# A minibinder for the copper chaperone PCu(A)C

The binder covers a patch of strands and loops on Deinococcus PCu(A)C, where valine, methionine and leucine side chains lie among charged residues and beside a glycine-rich loop. Its first helix supplies most of the contacts.

Target: MNHPRRFLAAALLLASLGACAPKQDPGGANTAPPLTTSTGVRIEGAELREGLPGGEDGVLYLTLTNTGETEVKLLGGRTPVAQEIVPMRDHSAGGTLAPTLAPGEELAFKPGGNHLMLMDLKRPPEVGEKIDVTLNFAPGGEVTLNVPVNPY

Starting binder: SEFNTMLTYMKVEVKLFVRKLEAPGITQEEVKKLKKDFIEEIKEAKKETDNEEFLEILEEVLEILEKNDDKDTLIKKGKEKIKELEEMIAQ

Computed backbone of the complex, before any changes:
């Protein structure tokens, strides 16, 4: 087994992400163009879901693949529409996660699975807009995506 | 930094716990289950970190959970912890 030990101490949580998870398997039709970071992390399928009236949090889906030769961590991210972006485990498992990707490893954030929570929305994302999302990797630093908003 | 990321994740976890406690109509049985689940998660996190400063924070949260059964007290102490974590992150 070649995997380095992963740091999982970031906190495990009982809480769900709110009332609704989007149900749709998107097939990738309206997502941000793929890109690869300077350290070889490929980011594909990025999409946001529209905010519901009164909803406190939003959701970002995407897939990360480490095509490089070194371990890379996702430290989180930021966006102008929320206070924080926090990686969350599958709804049934609950809690935050601290994703570390070994070389060759893929980590998907998809409906019904892991997701990136936009905590404390400043406003609901609306279908038809694109929103900047900046992800922070170590090593590699920040990368910014312009992410479309899809129906709930 | 990785330590600030851990602090941020703990802050989010405590925020989510407090939000659940504040749900209208929450029952005492539900409060007990939320406590139990959070205690279990903190105990698992302690096994998986070797960062001594973060371990101290986990112990503090665990103590709040284990020593308090009252919903309103848990909410109050949770909000105090959130503020403390925010101040630590701002440094």
């Amino acid at each position: 087994m070649n995997h380095p030990r992963r740091f999982l101490a970031a906190a495990l949580l009982l809480a769900s992400l709110g009332a609704c998870a989007p149900k749709q398997d998107p097939g990738g039709a309206n997502t941000a163009p793929p890109l690869t970071t300077s350290t070889g992390v490929r980011i594909e399928g990025a999409e946001l879901r529209e905010g519901l009236p009164g909803g406190e949090d939003g959701v970002l889906y995407l897939t990360l693949t480490n095509t490089g030769e070194t371990e890379v961590k996702l430290l989180g991210g930021r966006t102008p529409v929320a206070q924080e972006i926090v990686p969350m485990r599958d709804h049934s498992a609950g809690g935050t996660l601290a994703p570390t990707l070994a070389p060759g490893e893929e980590l998907a954030f998809k409906p019904g699975g892991n997701h990136l929570m936009l905590m404390d929305l400043k406003r609901p994302p609306e279908v038809g807009e694109k929103i900047d999302v900046t992800l922070n990797f170590a090593p590699g630093g920040e990368v910014t995506l312009n992410v479309p908003v899809n129906p709930y | 930094s990785e330590f600030n990321t851990m602090l941020t994740y703990m802050k989010v976890e405590v925020k989510l716990f407090v939000r659940k406690l504040e749900a209208p109509g929450i029952t005492q049985e539900e409060v007990k289950k939320l406590k139990k689940d959070f205690i279990e998660e903190i105990k698992e996190a302690k096994k998986e970190t070797d960062n001594e400063e973060f371990l101290e924070i986990l112990e503090e949260v665990l103590e709040i959970l284990e020593k308090n059964d009252d919903k309103d007290t848990l909410i109050k102490k949770g909000k105090e912890k959130i503020k403390e974590l925010e101040e630590m992150i701002a440094q």

All structures and binding outcomes here are computed, not measured. Each trial edits the parent sequence, the best design so far. Residues belong to the binder unless marked as the target's.

## The middle of helix 1 and its surroundings

Trial 1. Neither Ala23, in a loop, nor Ala45, in helix 2, steadily touches the target. How does Ala23Lys/Ala45Gln rate for binding?

Prediction: Beneficial, most likely, and both edits carry forward. The binder shifts, but neither new residue makes steady contact, leaving the gain unexplained.

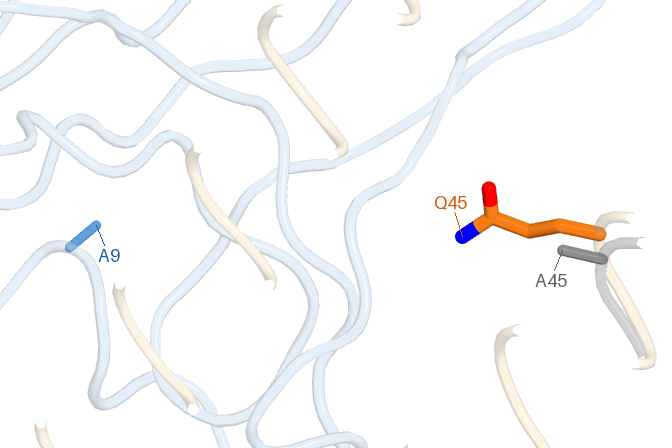
Ala45Gln near target Ala9, with the old side chain gray, the new one orange and the target blue. Each close-up shows one of several predicted models, with close polar atoms joined by dashes; the description keeps to bonds found in a majority of the models.

Trial 2. Tyr9 rests against target Val86, Pro87, Thr96 and Ala98; Glu13 hydrogen-bonds to target Thr96 at both backbone and side chain; Gln45 has no steady partner. Is binding better or worse after Tyr9Ser/Glu13Leu/Gln45Phe?

Prediction: Worse, apparently. In a shifted pose, Ser9 grazes target Leu97, Phe45 leans on it, and Leu13 meets target Gly94. Losing Glu13's hydrogen bonds may contribute.

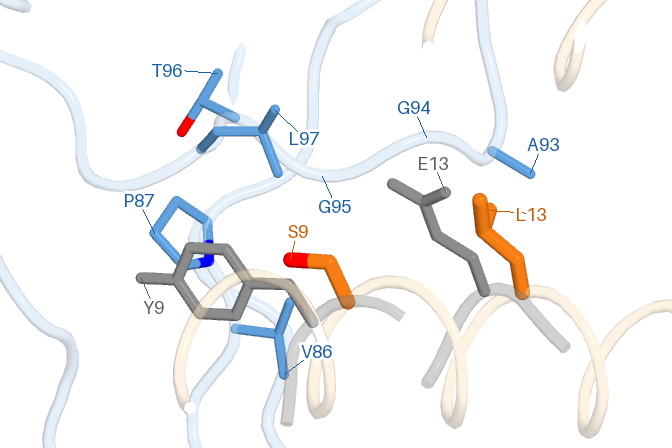
Tyr9Ser/Glu13Leu near target Val86, Gly94, Thr96 and Leu97.

Trial 3. Thr5 touches target Leu75, and Tyr9 spans target Val86, Pro87, Thr96 and Ala98. Is Thr5Ser/Tyr9Ser affinity-enhancing, affinity-reducing or neutral?

Prediction: Affinity-enhancing, and both serines stay. Ser5 retains target Leu75 and Ser9 retains target Thr96. The aromatic ring seems dispensable, though the contacts do not explain the gain.

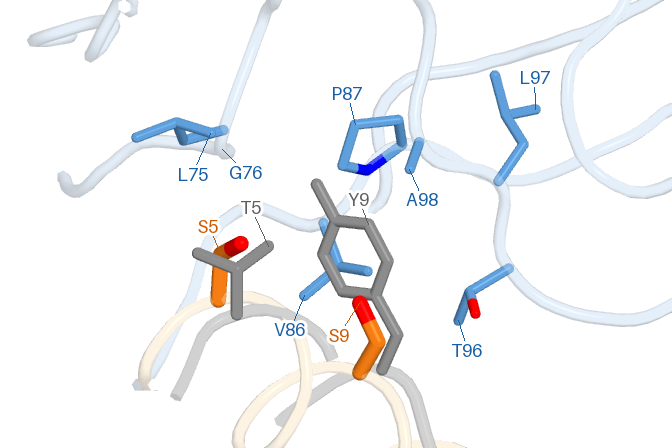
Thr5Ser/Tyr9Ser near target Leu75, Val86 and Thr96.

Trial 4. Ser5 touches target Leu75, Glu13 bonds to target Thr96, and loop residue Pro24 lacks steady contact. How does affinity change with Ser5Thr/Glu13Lys/Pro24Lys?

Prediction: It falls sharply, and the binder cannot be placed reliably. One possible cause is that lysine cannot accept hydrogen bonds as Glu13 does.

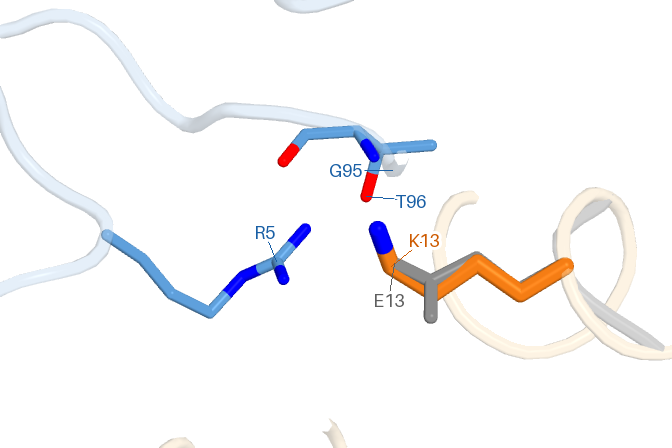
Glu13Lys, overlaid on the parent's pose, near target Gly95 and Thr96.

Trial 5. Glu13 bonds to target Thr96, while Gln45 is unengaged. Keep or toss Glu13Leu/Gln45Phe?

Prediction: Toss; binding worsens. The binder shifts, Leu13 meets target Gly94, Phe45 covers target Gly94 through Leu97, and Ser9 loses target Thr96. Extra nonpolar contact apparently cannot replace the hydrogen bonds.

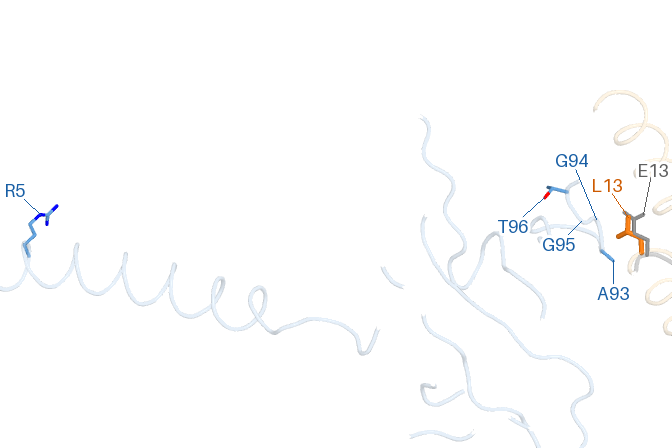
Glu13Leu near target Gly94, Gly95 and Thr96.

## The target's acidic residues and methionines

Trial 6. Arg19 forms salt bridges with target Glu56, Asp57 and Asp120 and touches target Met119; Glu48, in helix 2, has no steady partner. Which binds more strongly, Arg19Phe/Glu48Tyr or the parent sequence?

Prediction: The parent sequence, by far. The variant takes a different pose, with Phe19 against target Asp57, Gly58, Val59 and Met117, and Tyr48 unengaged. The acidic cluster probably needs a positive partner.

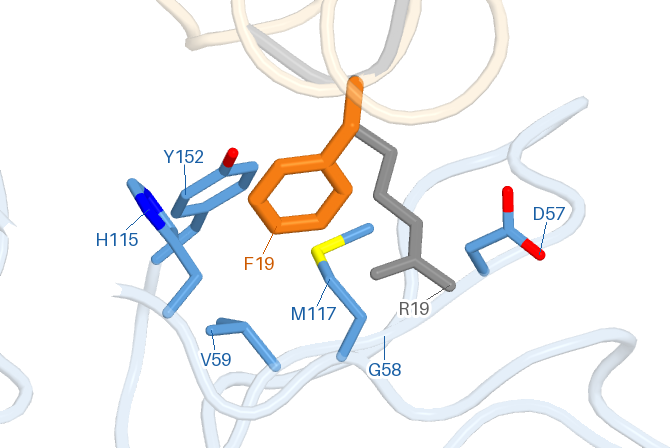
Arg19Phe near target Asp57, Val59 and Met117, with the parent overlaid on the new pose.

Trial 7. Lys11 forms a salt bridge with target Glu84; Glu48 lacks steady contact. How does Lys11His/Glu48Asn rate?

Prediction: Very harmful, most likely. His11 hydrogen-bonds to target Glu84, and Asn48 finds no partner. Histidine, mostly uncharged, seems a poor substitute for lysine beside a carboxylate.

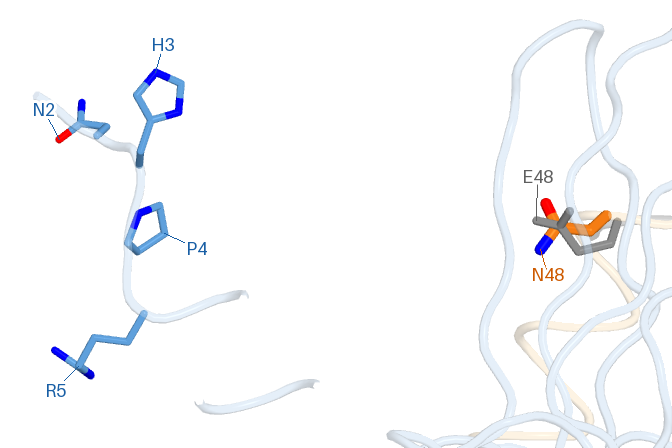
Glu48Asn near target Asn2, His3, Pro4 and Arg5.

Trial 8. Ser1 grazes target Leu75, Ser9 touches target Thr96, and Leu16 lies against target Met117 and Met119. Is binding better or worse after Ser1Leu/Ser9Thr/Leu16Glu?

Prediction: Much worse, apparently. The binder shifts, and Glu16 hydrogen-bonds to target His115 beside target Met88 and Met117. Leu1 and Thr9 lack steady contact, and the salt bridges to target Lys73 and Glu84 disappear. A charge among methionines may displace the helix.

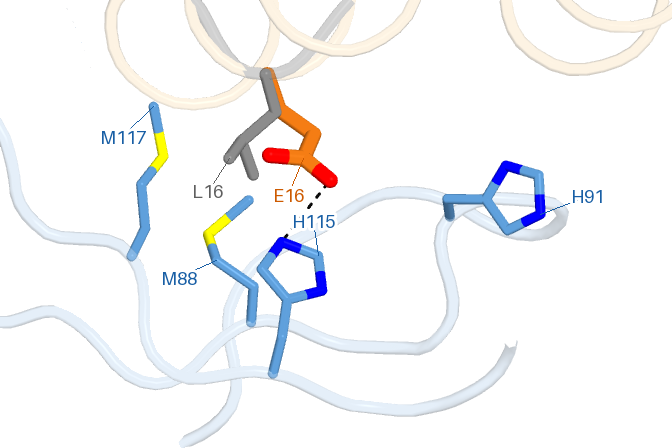
Leu16Glu near target Met88, His115 and Met117, with the parent overlaid on the new pose.

## The target's glycine-rich loop

Trial 9. Ser9 touches target Thr96, Glu41 in helix 2 forms a salt bridge with target Arg89, and Leu58 in helix 3 is unengaged. How should Ser9Asn/Glu41Asn/Leu58Ile be classified?

Prediction: Affinity-enhancing, and all three edits carry forward. Asn9 keeps target Thr96 and hydrogen-bonds to the backbone of target Leu97. Asn41 only brushes target Gly94, and Ile58 has no steady contact. The new bond plausibly helps, although its effect is not isolated.

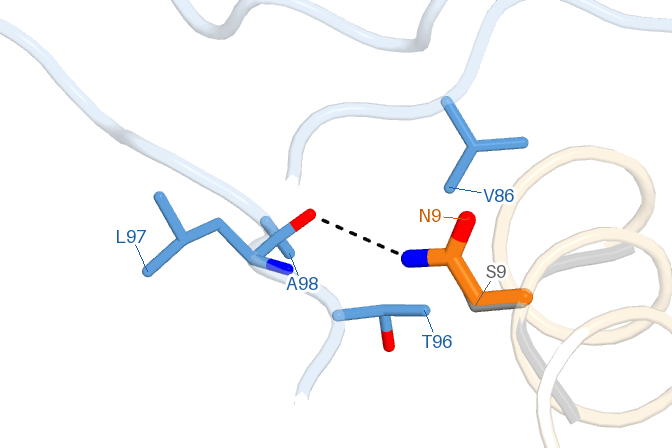
Ser9Asn near target Thr96 and Leu97.

Trial 10. Ser5 touches target Leu75, Asn9 bonds to target Leu97, and Asn41 brushes target Gly94. How does affinity change with Ser5Ala/Asn9Ser/Asn41Gly?

Prediction: It falls. Ala5 retains target Leu75, Ser9 touches only target Thr96, and Gly41 loses contact. Serine may be too short for the backbone bond, and glycine may loosen helix 2.

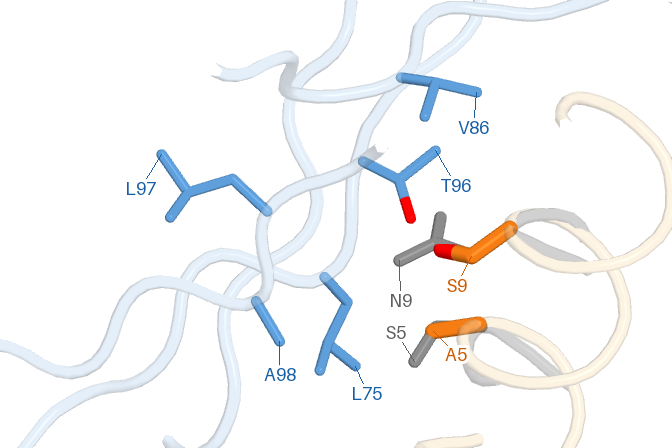
Ser5Ala/Asn9Ser near target Leu75, Thr96 and Leu97.

Trial 11. Glu13 bonds to target Thr96; Phe38 in helix 2 and loop residue Asp70 lack steady target contacts. Keep or toss Glu13Met/Phe38Thr/Asp70Glu?

Prediction: Toss; binding worsens. Met13 rests on target Gly95 and Thr96 without hydrogen bonds, while Thr38 and Glu70 stay unengaged. Gln45 gains a bond to target Thr96, seemingly too little compensation.

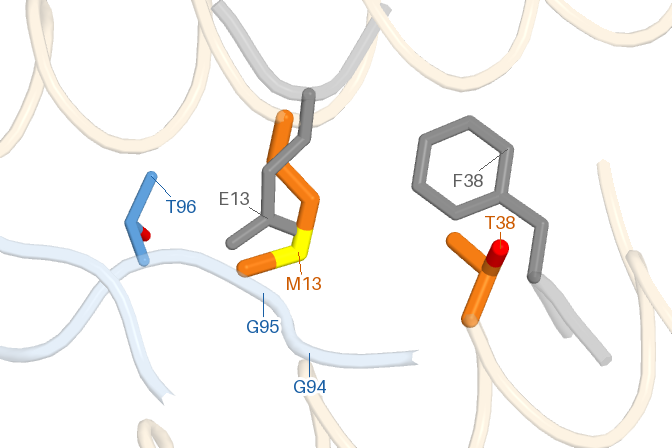
Glu13Met/Phe38Thr with target Gly94, Gly95 and Thr96.

Trial 12. With Asn9 now present, Glu13 still bonds to target Thr96 and Gln45 remains unengaged. Which binds more strongly, Glu13Leu/Gln45Phe or the parent sequence?

Prediction: The parent sequence. Leu13 meets target Met88 and Gly95, Phe45 covers target Gly95 through Leu97, and Asn9 trades target Thr96 for target Val86. Again, the loop seems to prefer hydrogen-bonding partners.

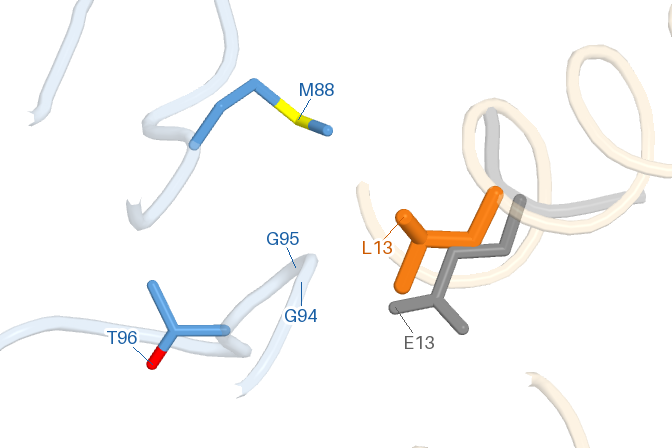
Glu13Leu near target Met88, Gly95 and Thr96.

Trial 13. Asn9 touches target Thr96 and bonds to target Leu97; Gln45 has no steady partner. How does Asn9Ser/Gln45Phe rate?

Prediction: Harmful, most likely. Ser9 retains target Thr96, which Phe45 only skims. With Glu13 unchanged, the missing bond to target Leu97 is a plausible cause, though Phe45 may contribute.

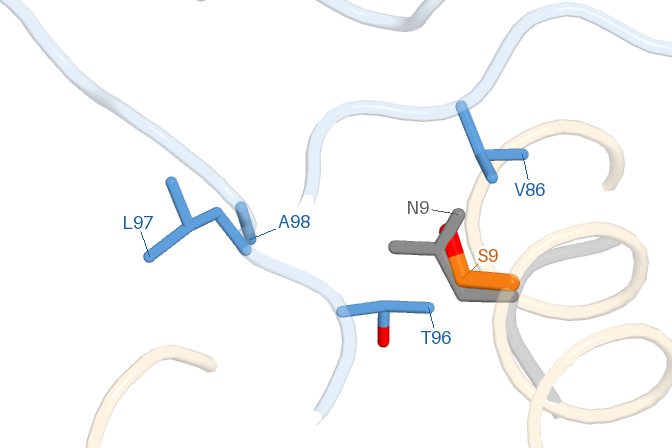
Asn9Ser near target Thr96 and Leu97.

## The target's strands and the adjoining loop

Trial 14. Glu2 forms a salt bridge with target Lys73 and touches target Leu75; Glu13 bonds to target Thr96. Is binding better or worse after Glu2Arg/Glu13Arg?

Prediction: Much worse, apparently, with no dependable pose. Arg2 could repel target Lys73, and Arg13 is poorly suited to accepting hydrogen bonds.

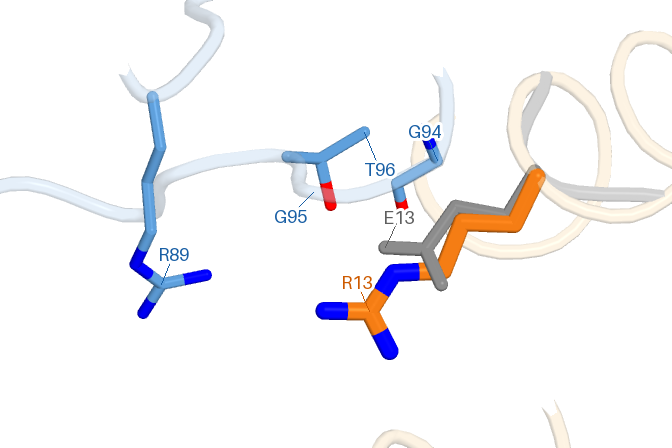
Glu13Arg, overlaid on the parent's pose, near target Arg89 and Thr96.

Trial 15. Glu2 pairs with target Lys73 and Lys11 with target Glu84, while Lys20 is unengaged. How should Glu2Phe/Lys11Asn/Lys20Ser be classified?

Prediction: Strongly affinity-reducing. Phe2 lies against target Lys73 and Leu75, but Asn11 and Ser20 make no steady contact. Losing both salt bridges is the likely reason.

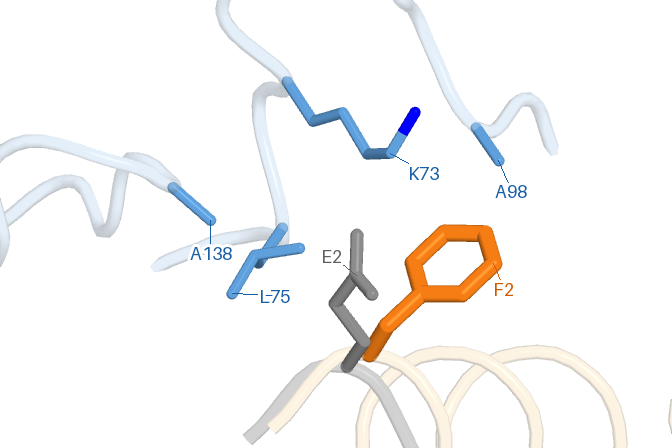
Glu2Phe near target Lys73 and Leu75.

Trial 16. Ser1 grazes target Leu75, Glu2 pairs with target Lys73, and Glu13 bonds to target Thr96. How does affinity change with Ser1Leu/Glu2Tyr/Glu13Gln?

Prediction: It falls steeply. Leu1 is unengaged, Tyr2 meets target Lys73, Leu75 and Ala138, and Gln13 merely brushes target Gly95. Asn9 also loses its backbone bond. One or both carboxylates probably help position the helix.

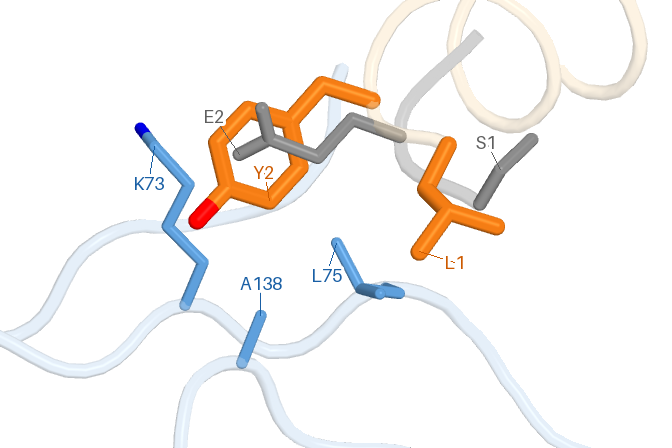
Ser1Leu/Glu2Tyr near target Lys73, Leu75 and Ala138.

Trial 17. Asn9 bonds to target Leu97, Val12 nestles against target Val86 and Met119, and Asn41 brushes target Gly94. Keep or toss Asn9Ser/Val12Leu/Asn41Asp?

Prediction: Toss; binding worsens greatly. Leu12 may crowd the interface while Ser9 forfeits a bond, but without a trustworthy pose the cause is uncertain.

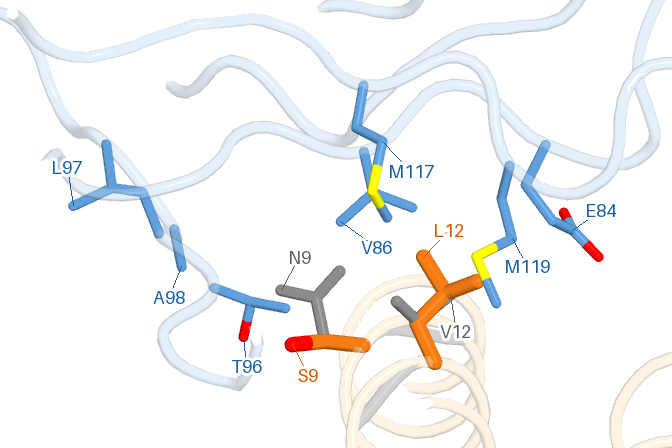
Asn9Ser/Val12Leu, overlaid on the parent's pose, near target Val86, Leu97 and Met119.

## The whole interface

The best design comes from trial 9 and is predicted to bind far better than the start. It carries Thr5Ser/Tyr9Asn/Ala23Lys/Glu41Asn/Ala45Gln/Leu58Ile.

Final binder: SEFNSMLTNMKVEVKLFVRKLEKPGITQEEVKKLKKDFIENIKEQKKETDNEEFLEIIEEVLEILEKNDDKDTLIKKGKEKIKELEEMIAQ

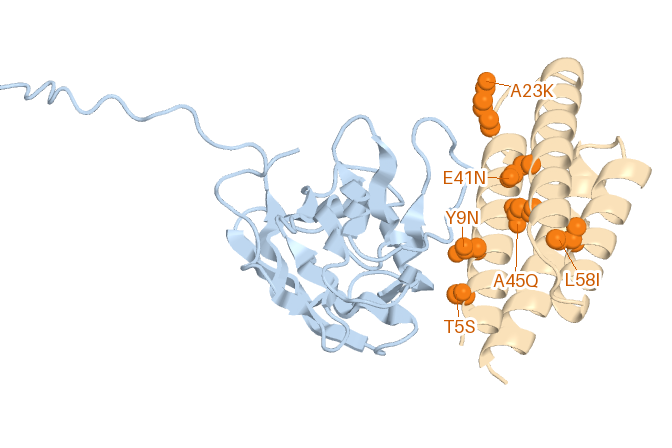
The final complex, with the target pale blue, the binder pale orange and side chains that differ from the start as orange spheres.

The predictions favor one helix with a compact nonpolar centre: Val12 against target Val86 and Met119, and Leu16 against that same methionine. Around it they favor complementary charges, with Glu2 facing target Lys73, Lys11 facing target Glu84, Lys15 facing target Asp120, and Arg19 among target Glu56, Asp57 and Asp120. Along the loop they favor hydrogen bonds, from Glu13 to target Thr96 and from Asn9 to the backbone of target Leu97, while a small Ser5 suffices beside target Leu75.

Because the edits come in groups, these individual roles are inferences. The predictions argue against removing salt bridges from helix 1, replacing Glu13 with a nonpolar, neutral or positive side chain, or giving up polar bonds for aromatic contact. More tentatively, they disfavor extra bulk at position 12 and a negative charge at position 16.